Side-chain replacements in a minibinder against a Pseudomonas DUF1311 protein

The target was a DUF1311 domain-containing protein from Pseudomonas, possibly represented here by only one domain.

Target sequence: MMALSGFTNERIPIVYRKASLILCLSCLPFLSQAADYDIKKYCAKVSESVGGSAQIELGCRDLEADAKAEIPAKNASPKILKYCDQVAKSVGGSYQILGGCIDQELEAQAQLDK

Starting binder sequence: SKKKKILIFVMLIVQFILNINDDDDPPTIKALEIIIDAAKKLIKKNGDDSPDARQALELAEQELEKLKKKKKK

Modelled complex:
């Protein structure tokens, strides 16, 4: 009687597959927490608030792009990113606000760790 | 100069933030504090004490203080 009891070892492969799914789920929430602000839209709104200015809009985009590029190197925790994303979104999604918020939270955390 | 343009631009962002929020919630106040602090650090770091930058920063701080007091009442 050849029982397919070899499939009882499915626990190990199934557990391995579930562990892989858990790792994928962890990556997905982390990637979803990554800021994805529309710099063009934000800077268009900034320019419109002062009557429309191409010089202001271009300057806004440059500052936002610079701030965006610096975010990964800050190594902010998921908790800091979640809080600072909320702050940045309150003004329509700004990388300058996000980056400044992260810097302040990192400074405060360093003071608490002393 | 390039430094003056950056500082004036920062103060225009402050005016933009004030114009889009009718609700004085904590995230909006925090965003204003962040921009004002960045402007102060830029002035201190570069030693640029132009009358325009000083006036813009003072106005932004007055608006922030008004929002904080309004929320407290």
């Amino acid at each position: 009687m050849m029982a397919l009891s070899g499939f009882t070892n499915e626990r190990i492969p199934i557990v391995y597959r579930k562990a892989s799914l858990i790792l994928c789920l962890s990556c997905l929430p982390f990637l979803s927490q990554a800021a994805d602000y529309d710099i063009k839209k934000y800077c268009a709104k900034v320019s419109e608030s002062v009557g429309g200015s191409a010089q202001i809009e271009l300057g806004c985009r440059d500052l936002e792009a610079d701030a965006k590029a610096e975010i990964p190197a800050k190594n902010a925790s998921p908790k800091i990113l979640k809080y600072c994303d909320q702050v940045a979104k309150s003004v329509g999604g700004s990388y300058q606000i996000l980056g400044g918020c992260i810097d302040q939270e990192l400074e405060a955390q360093a003071q608490l760790d002393k | 100069s390039k430094k003056k343009k950056i500082l004036i631009f920062v103060m225009l962002i402050v005016q933009f933030i004030l114009n889009i929020n009718d609700d004085d919630d904590p995230p909006t106040i925090k965003a204003l504090e962040i921009i004002i602090d960045a402007a102060k650090k830029l002035i201190k770091k570069n030693g640029d004490d132009s009358p325009d930058a000083r006036q813009a920063l003072e106005l932004a701080e007055q608006e922030l203080e008004k929002l904080k007091k309004k929320k407290k009442k």

Every structure, and every judgment that a replacement strengthened or weakened binding, came from computation rather than measurement.

1. The first candidate carried Ile35→Gln in the binder's second helix, where the isoleucine had rested against the target's Ile97. Computed binding went up, and this candidate became the baseline. Gln35 kept the contact with Ile97 and added a hydrogen bond to the target's Gln96. Glutamine has a short hydrocarbon stem ending in an amide, so it probably suited a spot where nonpolar and polar target side chains lay side by side.

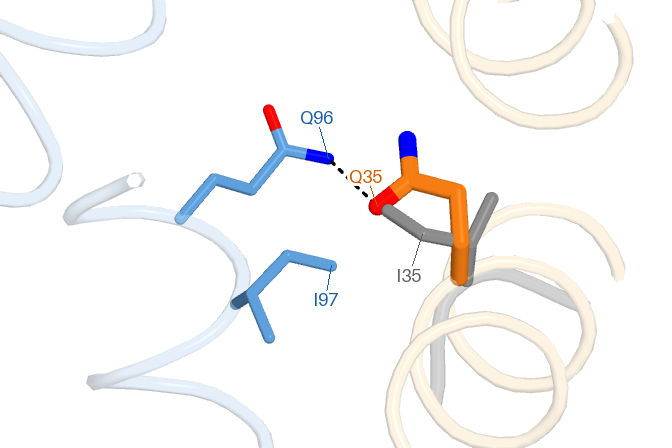
Ile35→Gln beside the target's Gln96 and Ile97, with the old side chain in gray, the new one in orange and target residues in blue. Here and below, any dashes link polar atoms that lie close in one sampled model; a bond that most other predictions lack is treated as absent in the text.

2. Ile8→Val in the first helix was paired with Asp37→Asn in the second. Ile8 had made no lasting contact with the target, and Asp37 had only grazed the target's Gln104. The calculation favored the pair, and both replacements entered the baseline. Neither new residue touched the target more than its predecessor, but elsewhere the binder's Phe9 traded the target's Gln55 for Leu63, its Gln15 met Val50, and its Asn19 formed a hydrogen bond to Ser49. The first helix may have settled more comfortably, though the gain could not be assigned to either replacement.

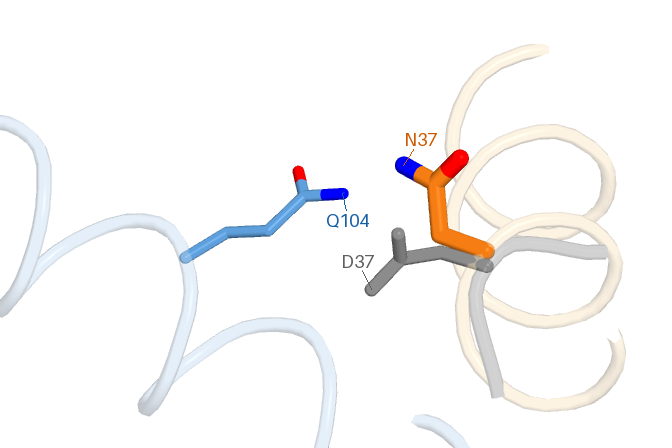
Asp37→Asn near the target's Gln104.

3. This candidate combined Met11→Ala and Leu12→Phe in the first helix. Met11 had no consistent target partner, while Leu12 had lain against the target's Val50 and Ile56. Predicted affinity fell sharply, and the baseline was kept. The binder shifted on the target, bringing Ala11 to Val50 and Phe12 to Tyr42, Val46, Cys60 and Gln96. Meanwhile the binder's Phe9, Gln15 and Phe16 lost their respective contacts with Gly59, Val50 and Tyr42. The larger ring may have pushed the helix out of place, but this pair alone could not show that.

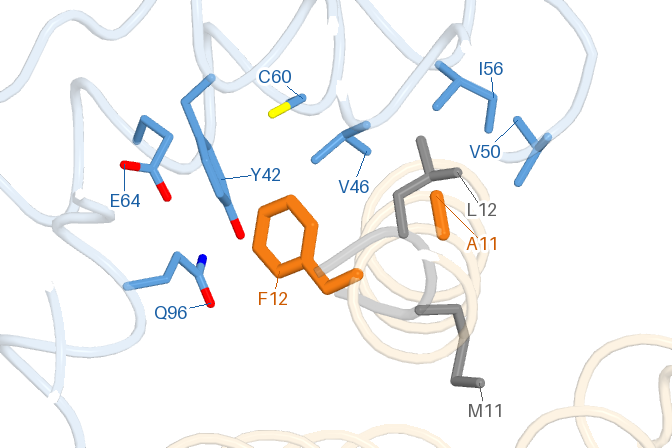
Leu12→Phe and Met11→Ala, with the old binder laid onto the new pose, among target residues including Tyr42, Val46, Val50, Ile56 and Cys60.

4. Gln15→Asn in the first helix came with Pro27→Gly near the start of the second. Gln15 had touched the target's Val50, and the backbone of Pro27 had hydrogen-bonded to the target's Ser90. Predicted binding was weaker, so neither was retained. Gly27 preserved the backbone bond, but the shorter Asn15 no longer reached Val50, and the binder's Leu12 lost that contact too. Poorer coverage of Val50 could explain the result, as could exchanging a rigid proline for a flexible glycine.

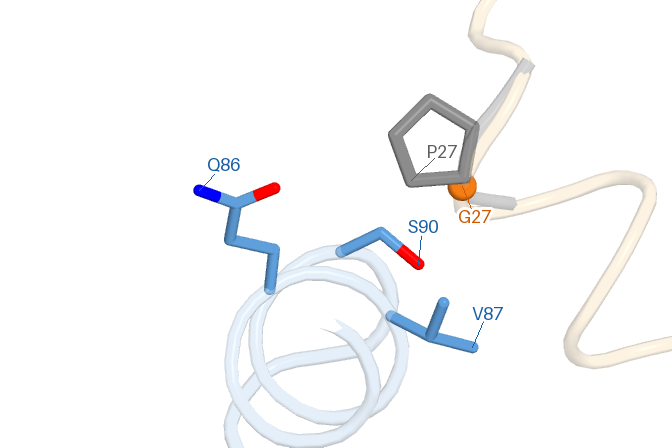
Pro27→Gly beside the target's Gln86, Val87 and Ser90.

5. Leu12→Phe was made on its own, again replacing the leucine that lay against the target's Val50 and Ile56. The calculation strongly disfavored it, and Leu12 stayed. Phe12 met the target's Val46 instead, while the binder's Phe9, Phe16 and Ile17 came away from Gly59, Ser49 and Val91, respectively. This replacement was therefore enough to cause a large predicted loss without Met11→Ala. A flat, rigid ring probably fitted poorly where leucine's forked tip had sat, even though both side chains are hydrophobic.

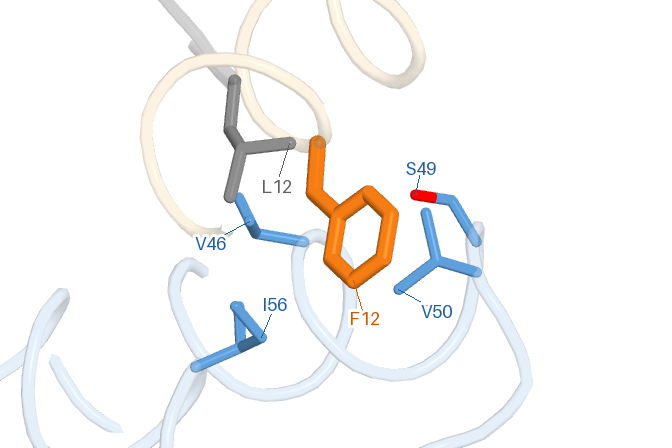
Leu12→Phe near the target's Val46, Ser49, Val50 and Ile56.

6. Lys30→Leu altered a second-helix residue that had lain along the target's Val87 and hydrogen-bonded to its Gln104. Computed binding went down steeply, and the replacement was discarded. Leu30 touched the target's Tyr83 as well as Val87, but its side chain could make no hydrogen bond. The binder's Asn19 also lost its bond to Ser49. The site appeared to need both parts of lysine, a long nonpolar stem and a charged, hydrogen-donating tip.

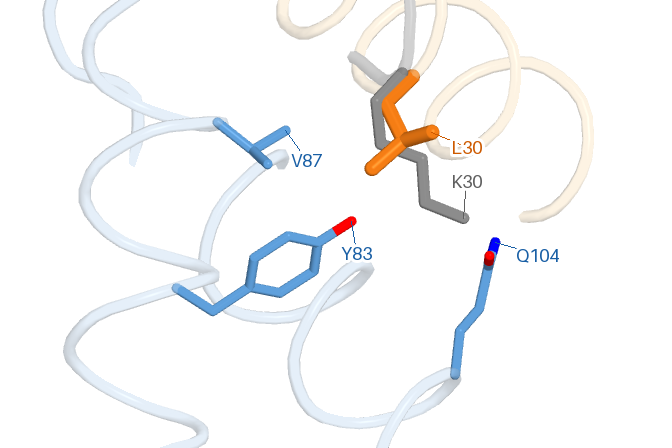
Lys30→Leu among the target's Tyr83, Val87 and Gln104.

7. Gln15→Met and Thr28→Lys were introduced together, one in each helix. Gln15 had contacted the target's Val50, and Thr28 had made a backbone hydrogen bond to the target's Ser90. The pair was predicted to be harmful and was dropped. Met15 spread over Val46, Val50 and Ile56, while Lys28 kept the backbone bond and also leaned on Ser90. The contacts did not explain the loss, a reminder that touching more of a target need not improve a design.

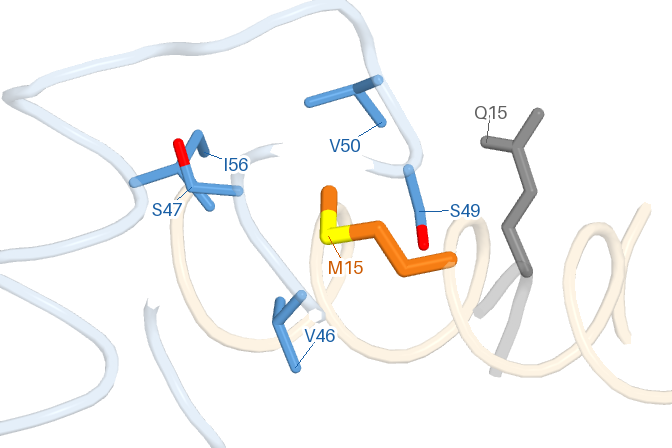
Gln15→Met near the target's Val46, Ser49, Val50 and Ile56.

8. Leu7→Gln changed a first-helix residue that had no persistent contact with the target. Predicted binding was much weaker, and the baseline stood. Gln7 found no stable partner either, but the binder moved, separating its Phe9 from the target's Gly59 and Leu63 and its Leu12 from Val50. The effect was presumably indirect: Leu7 may have supported the binder's own fold in a way that a polar side chain could not.

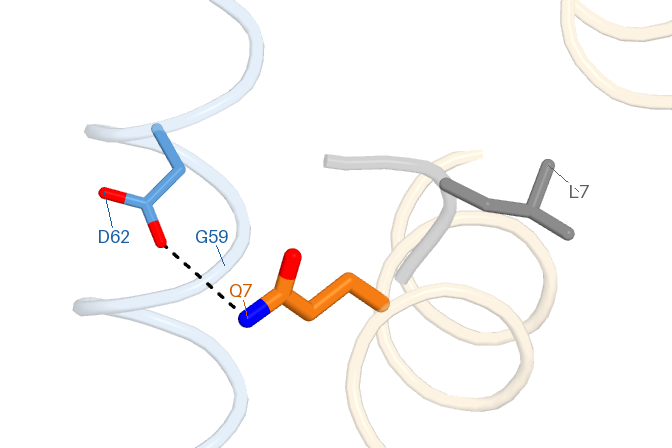
Leu7→Gln, with the old binder laid onto the new pose, shown with the target's Gly59 and Asp62.

9. Lys30→Arg and Ile34→Val lay one turn apart on the second helix. Lys30 had contacted the target's Val87 and Gln104, and Ile34 had sat over its Gly100 and Cys101. Predicted affinity rose, and both were carried into the new baseline. Arg30 kept lysine's contacts and added a hydrogen bond to the target's Tyr83 and a salt bridge to its Glu105. Val34 still covered Gly100 and Cys101, and the binder's Asn37 now rested on Gln104. Arginine's broad, charged tip can serve several partners at once and offered a plausible explanation, although the smaller valine may also have helped.

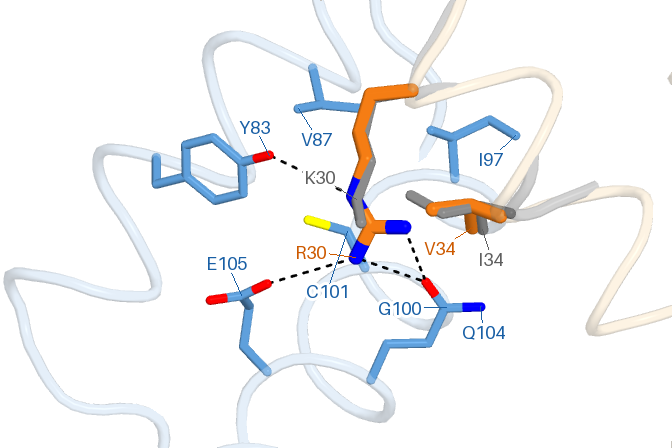
Lys30→Arg and Ile34→Val with target residues including Tyr83, Val87, Gly100, Cys101, Gln104 and Glu105.

10. Leu12→Phe was tried in the updated baseline, where Leu12 rested on the target's Ile56. Computed binding dropped heavily, and leucine was kept. Phe12 retained the Ile56 contact, and the binder's Ala31 and Val34 reached the target's Ile97, but its Asn19 lost the hydrogen bond to Ser49. These modest changes hardly accounted for so large a loss, though the repeated result again suggested that the ring fitted poorly.

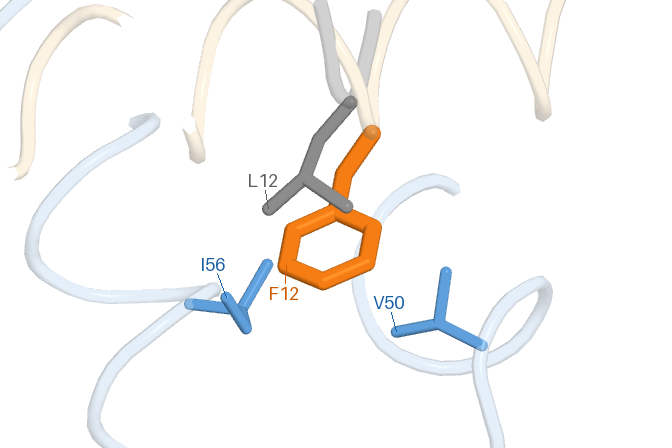
Leu12→Phe beside the target's Val50 and Ile56.

11. Thr28→Asn and Gln35→Asn both fell in the second helix. Thr28 had hydrogen-bonded to the target's Ser90 through backbone and side chain, and in this baseline Gln35 lay against the target's Ile97. The pair was strongly disfavored by the calculation and was set aside. Asn28 still bonded to Ser90, but the backbone bond was gone; Asn35 stayed on Ile97. The binder's Ile13 and Asn19 also lost contacts with Val46 and the Ser49 backbone, respectively. Looser anchoring at Ser90 was one possible cause, and asparagine's weak preference for helices was another.

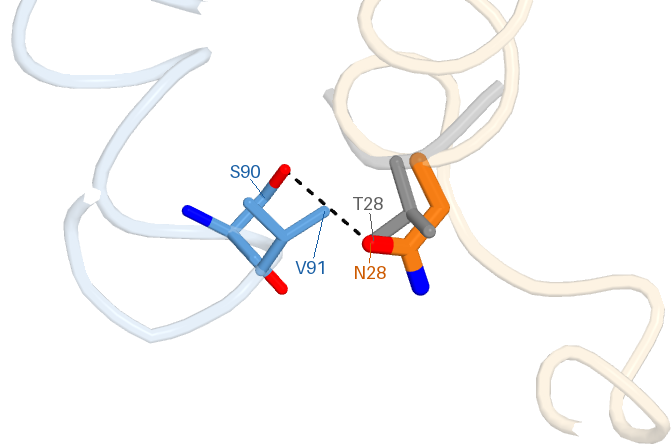
Thr28→Asn near the target's Ser90 and Val91.

12. Leu12→Met in the first helix was combined with Glu33→Val in the second. Leu12 had touched the target's Ile56, while Glu33 had merely brushed its Gln104. Predicted affinity fell a long way, and the baseline was unchanged. Val33 remained at the fringe, but Met12 left Ile56 for the target's Val46 and Cys60. The binder's Phe9 also left Ile56, and its Ile13 lost Val46. Unbranched methionine may have reproduced leucine's shape poorly, though losing a charged, helix-friendly glutamate could also have mattered.

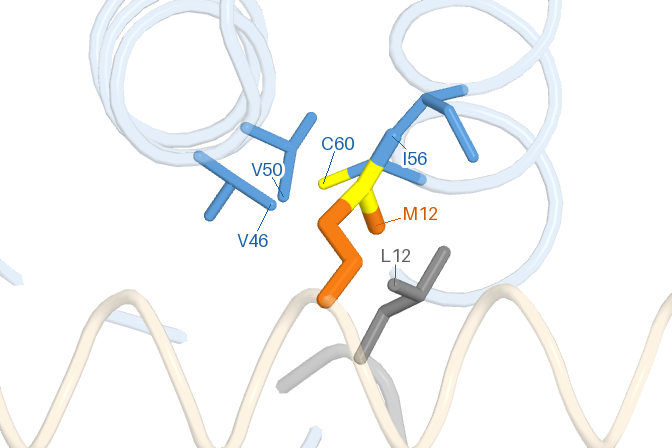
Leu12→Met among the target's Val46, Val50, Ile56 and Cys60.

13. This candidate carried Phe16→Tyr in the first helix and Gln35→Arg in the second. Phe16 had nestled against the target's Tyr42, Lys45, Val46 and Ser49, and Gln35 against its Ile97. The combination was predicted to be very harmful and was not kept. The binder could not be placed reliably on the target, so no new contacts could be read. An added hydroxyl in a snug site or a bulky charge beside Ile97 might have been responsible.

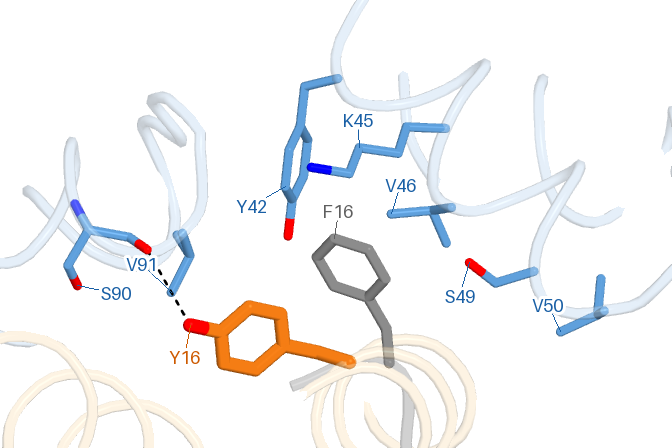
Phe16→Tyr shown with target residues including Tyr42, Lys45, Val46 and Ser49.

14. Leu12→Ile and Ile17→Tyr changed first-helix residues that had contacted the target's Ile56 and Val91, respectively. Predicted binding was far weaker, and both were rejected. Ile12 met the target's Val46 and Cys60 instead, and Tyr17 held no lasting contact. The binder's Phe9 left Ile56 and Gly59, a loss that a new salt bridge from its Lys5 to the target's Asp66 evidently did not offset. Isoleucine matches leucine in size but branches nearer the backbone, so shape may have mattered at position 12; losing the Val91 contact was an equally plausible cause.

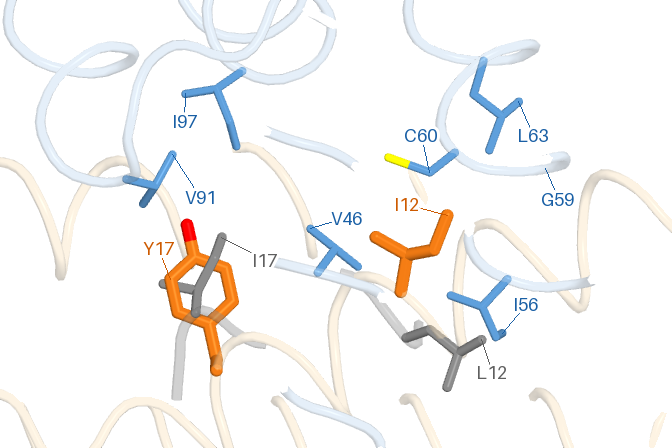
Leu12→Ile and Ile17→Tyr with target residues including Val46, Ile56, Cys60 and Val91.

15. Phe9→Leu replaced a first-helix ring that had lain across the target's Ile56, Gly59 and Leu63. Computed binding went up, and the candidate became the baseline. Leu9 stayed on Gly59 and Leu63, and the binder's Val34 gained the target's Ile97, although its Ile13 lost Val46 and its Phe16 and Asn19 lost contacts with Ser49. Glycine has no side chain and lets a neighboring helix approach closely, so the smaller leucine may have fitted there more easily. The contacts alone did not explain the gain.

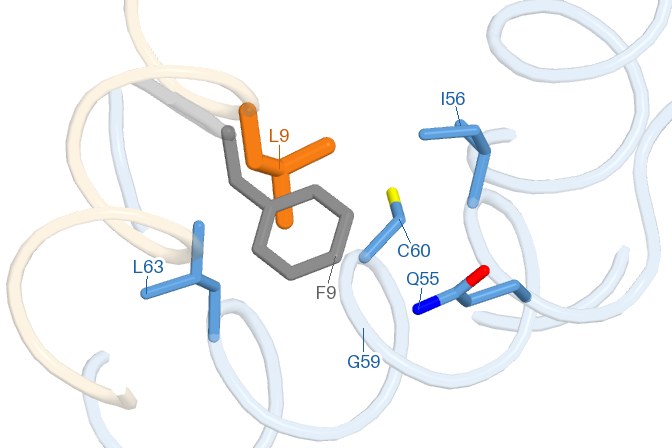
Phe9→Leu near the target's Ile56, Gly59, Cys60 and Leu63.

16. Met11→Ala in the first helix was paired with Pro27→Phe in the second. Met11 had lacked a regular target partner, and the backbone of Pro27 had bonded to the target's Ser90. The calculation disfavored the pair by a wide margin, leaving the baseline in place. Phe27 kept the bond and lay against the target's Tyr83, Gln86 and Val87, while Ala11 touched its Ile56. However, the binder shifted, and its Leu9, Leu12 and Phe16 lost Gly59, Ile56 and Tyr42, respectively. Either the new ring or the loss of methionine's bulk may have unseated the first helix.

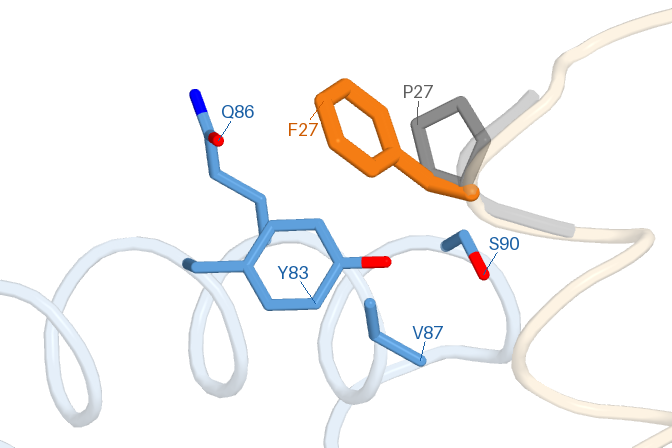
Pro27→Phe beside the target's Tyr83, Gln86, Val87 and Ser90.

The best design overall was candidate 15, which carried Ile8→Val, Phe9→Leu, Lys30→Arg, Ile34→Val, Ile35→Gln and Asp37→Asn. Its predicted binding was far stronger than that of the starting binder, and its interface was modelled with confidence.

Final binder sequence: SKKKKILVLVMLIVQFILNINDDDDPPTIRALEVQINAAKKLIKKNGDDSPDARQALELAEQELEKLKKKKKK

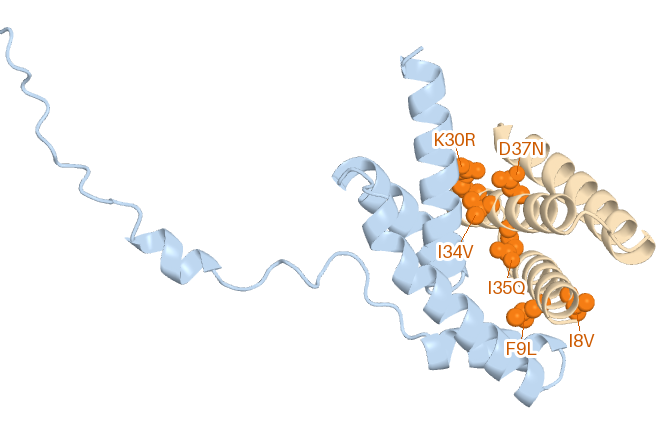
The whole final complex, with the target in pale blue, the binder in pale orange and the side chains that differ from the start as orange spheres.

The predictions favored a first binder helix with closely fitted hydrophobic side chains: Leu9 over the target's Gly59 and Leu63, Leu12 against Val50 and Ile56, and Phe16 against Tyr42, Lys45 and Val46. The binder's Ile17 and the loop residue Ile20 covered the target's Val91. Leucine was preferred to phenylalanine at both 9 and 12, and every candidate that altered position 12 fared much worse.

On the second helix, the predictions favored mixed chemistry. Position 30 suited a long, positively charged side chain, with arginine in the best design crossing the target's Val87 to reach Gln104 and Glu105. A compact Val34 sat over the target's Ile97, Gly100 and Cys101, and Gln35 combined packing on Ile97 with a hydrogen bond to Gln96. The binder's Pro27 backbone held the target's Ser90, and its Asn37 rested on Gln104.

The clearest things to avoid, according to the calculation, were phenylalanine at binder position 12, leucine at 30, and glutamine in place of Leu7, even though that leucine made no lasting target contact. Replacements at 11, 15, 16, 17, 27, 28 and 33 were disfavored only in pairs, so their individual effects remained uncertain. Across the candidates, preserving the fit of the first helix appeared to matter more than adding contacts.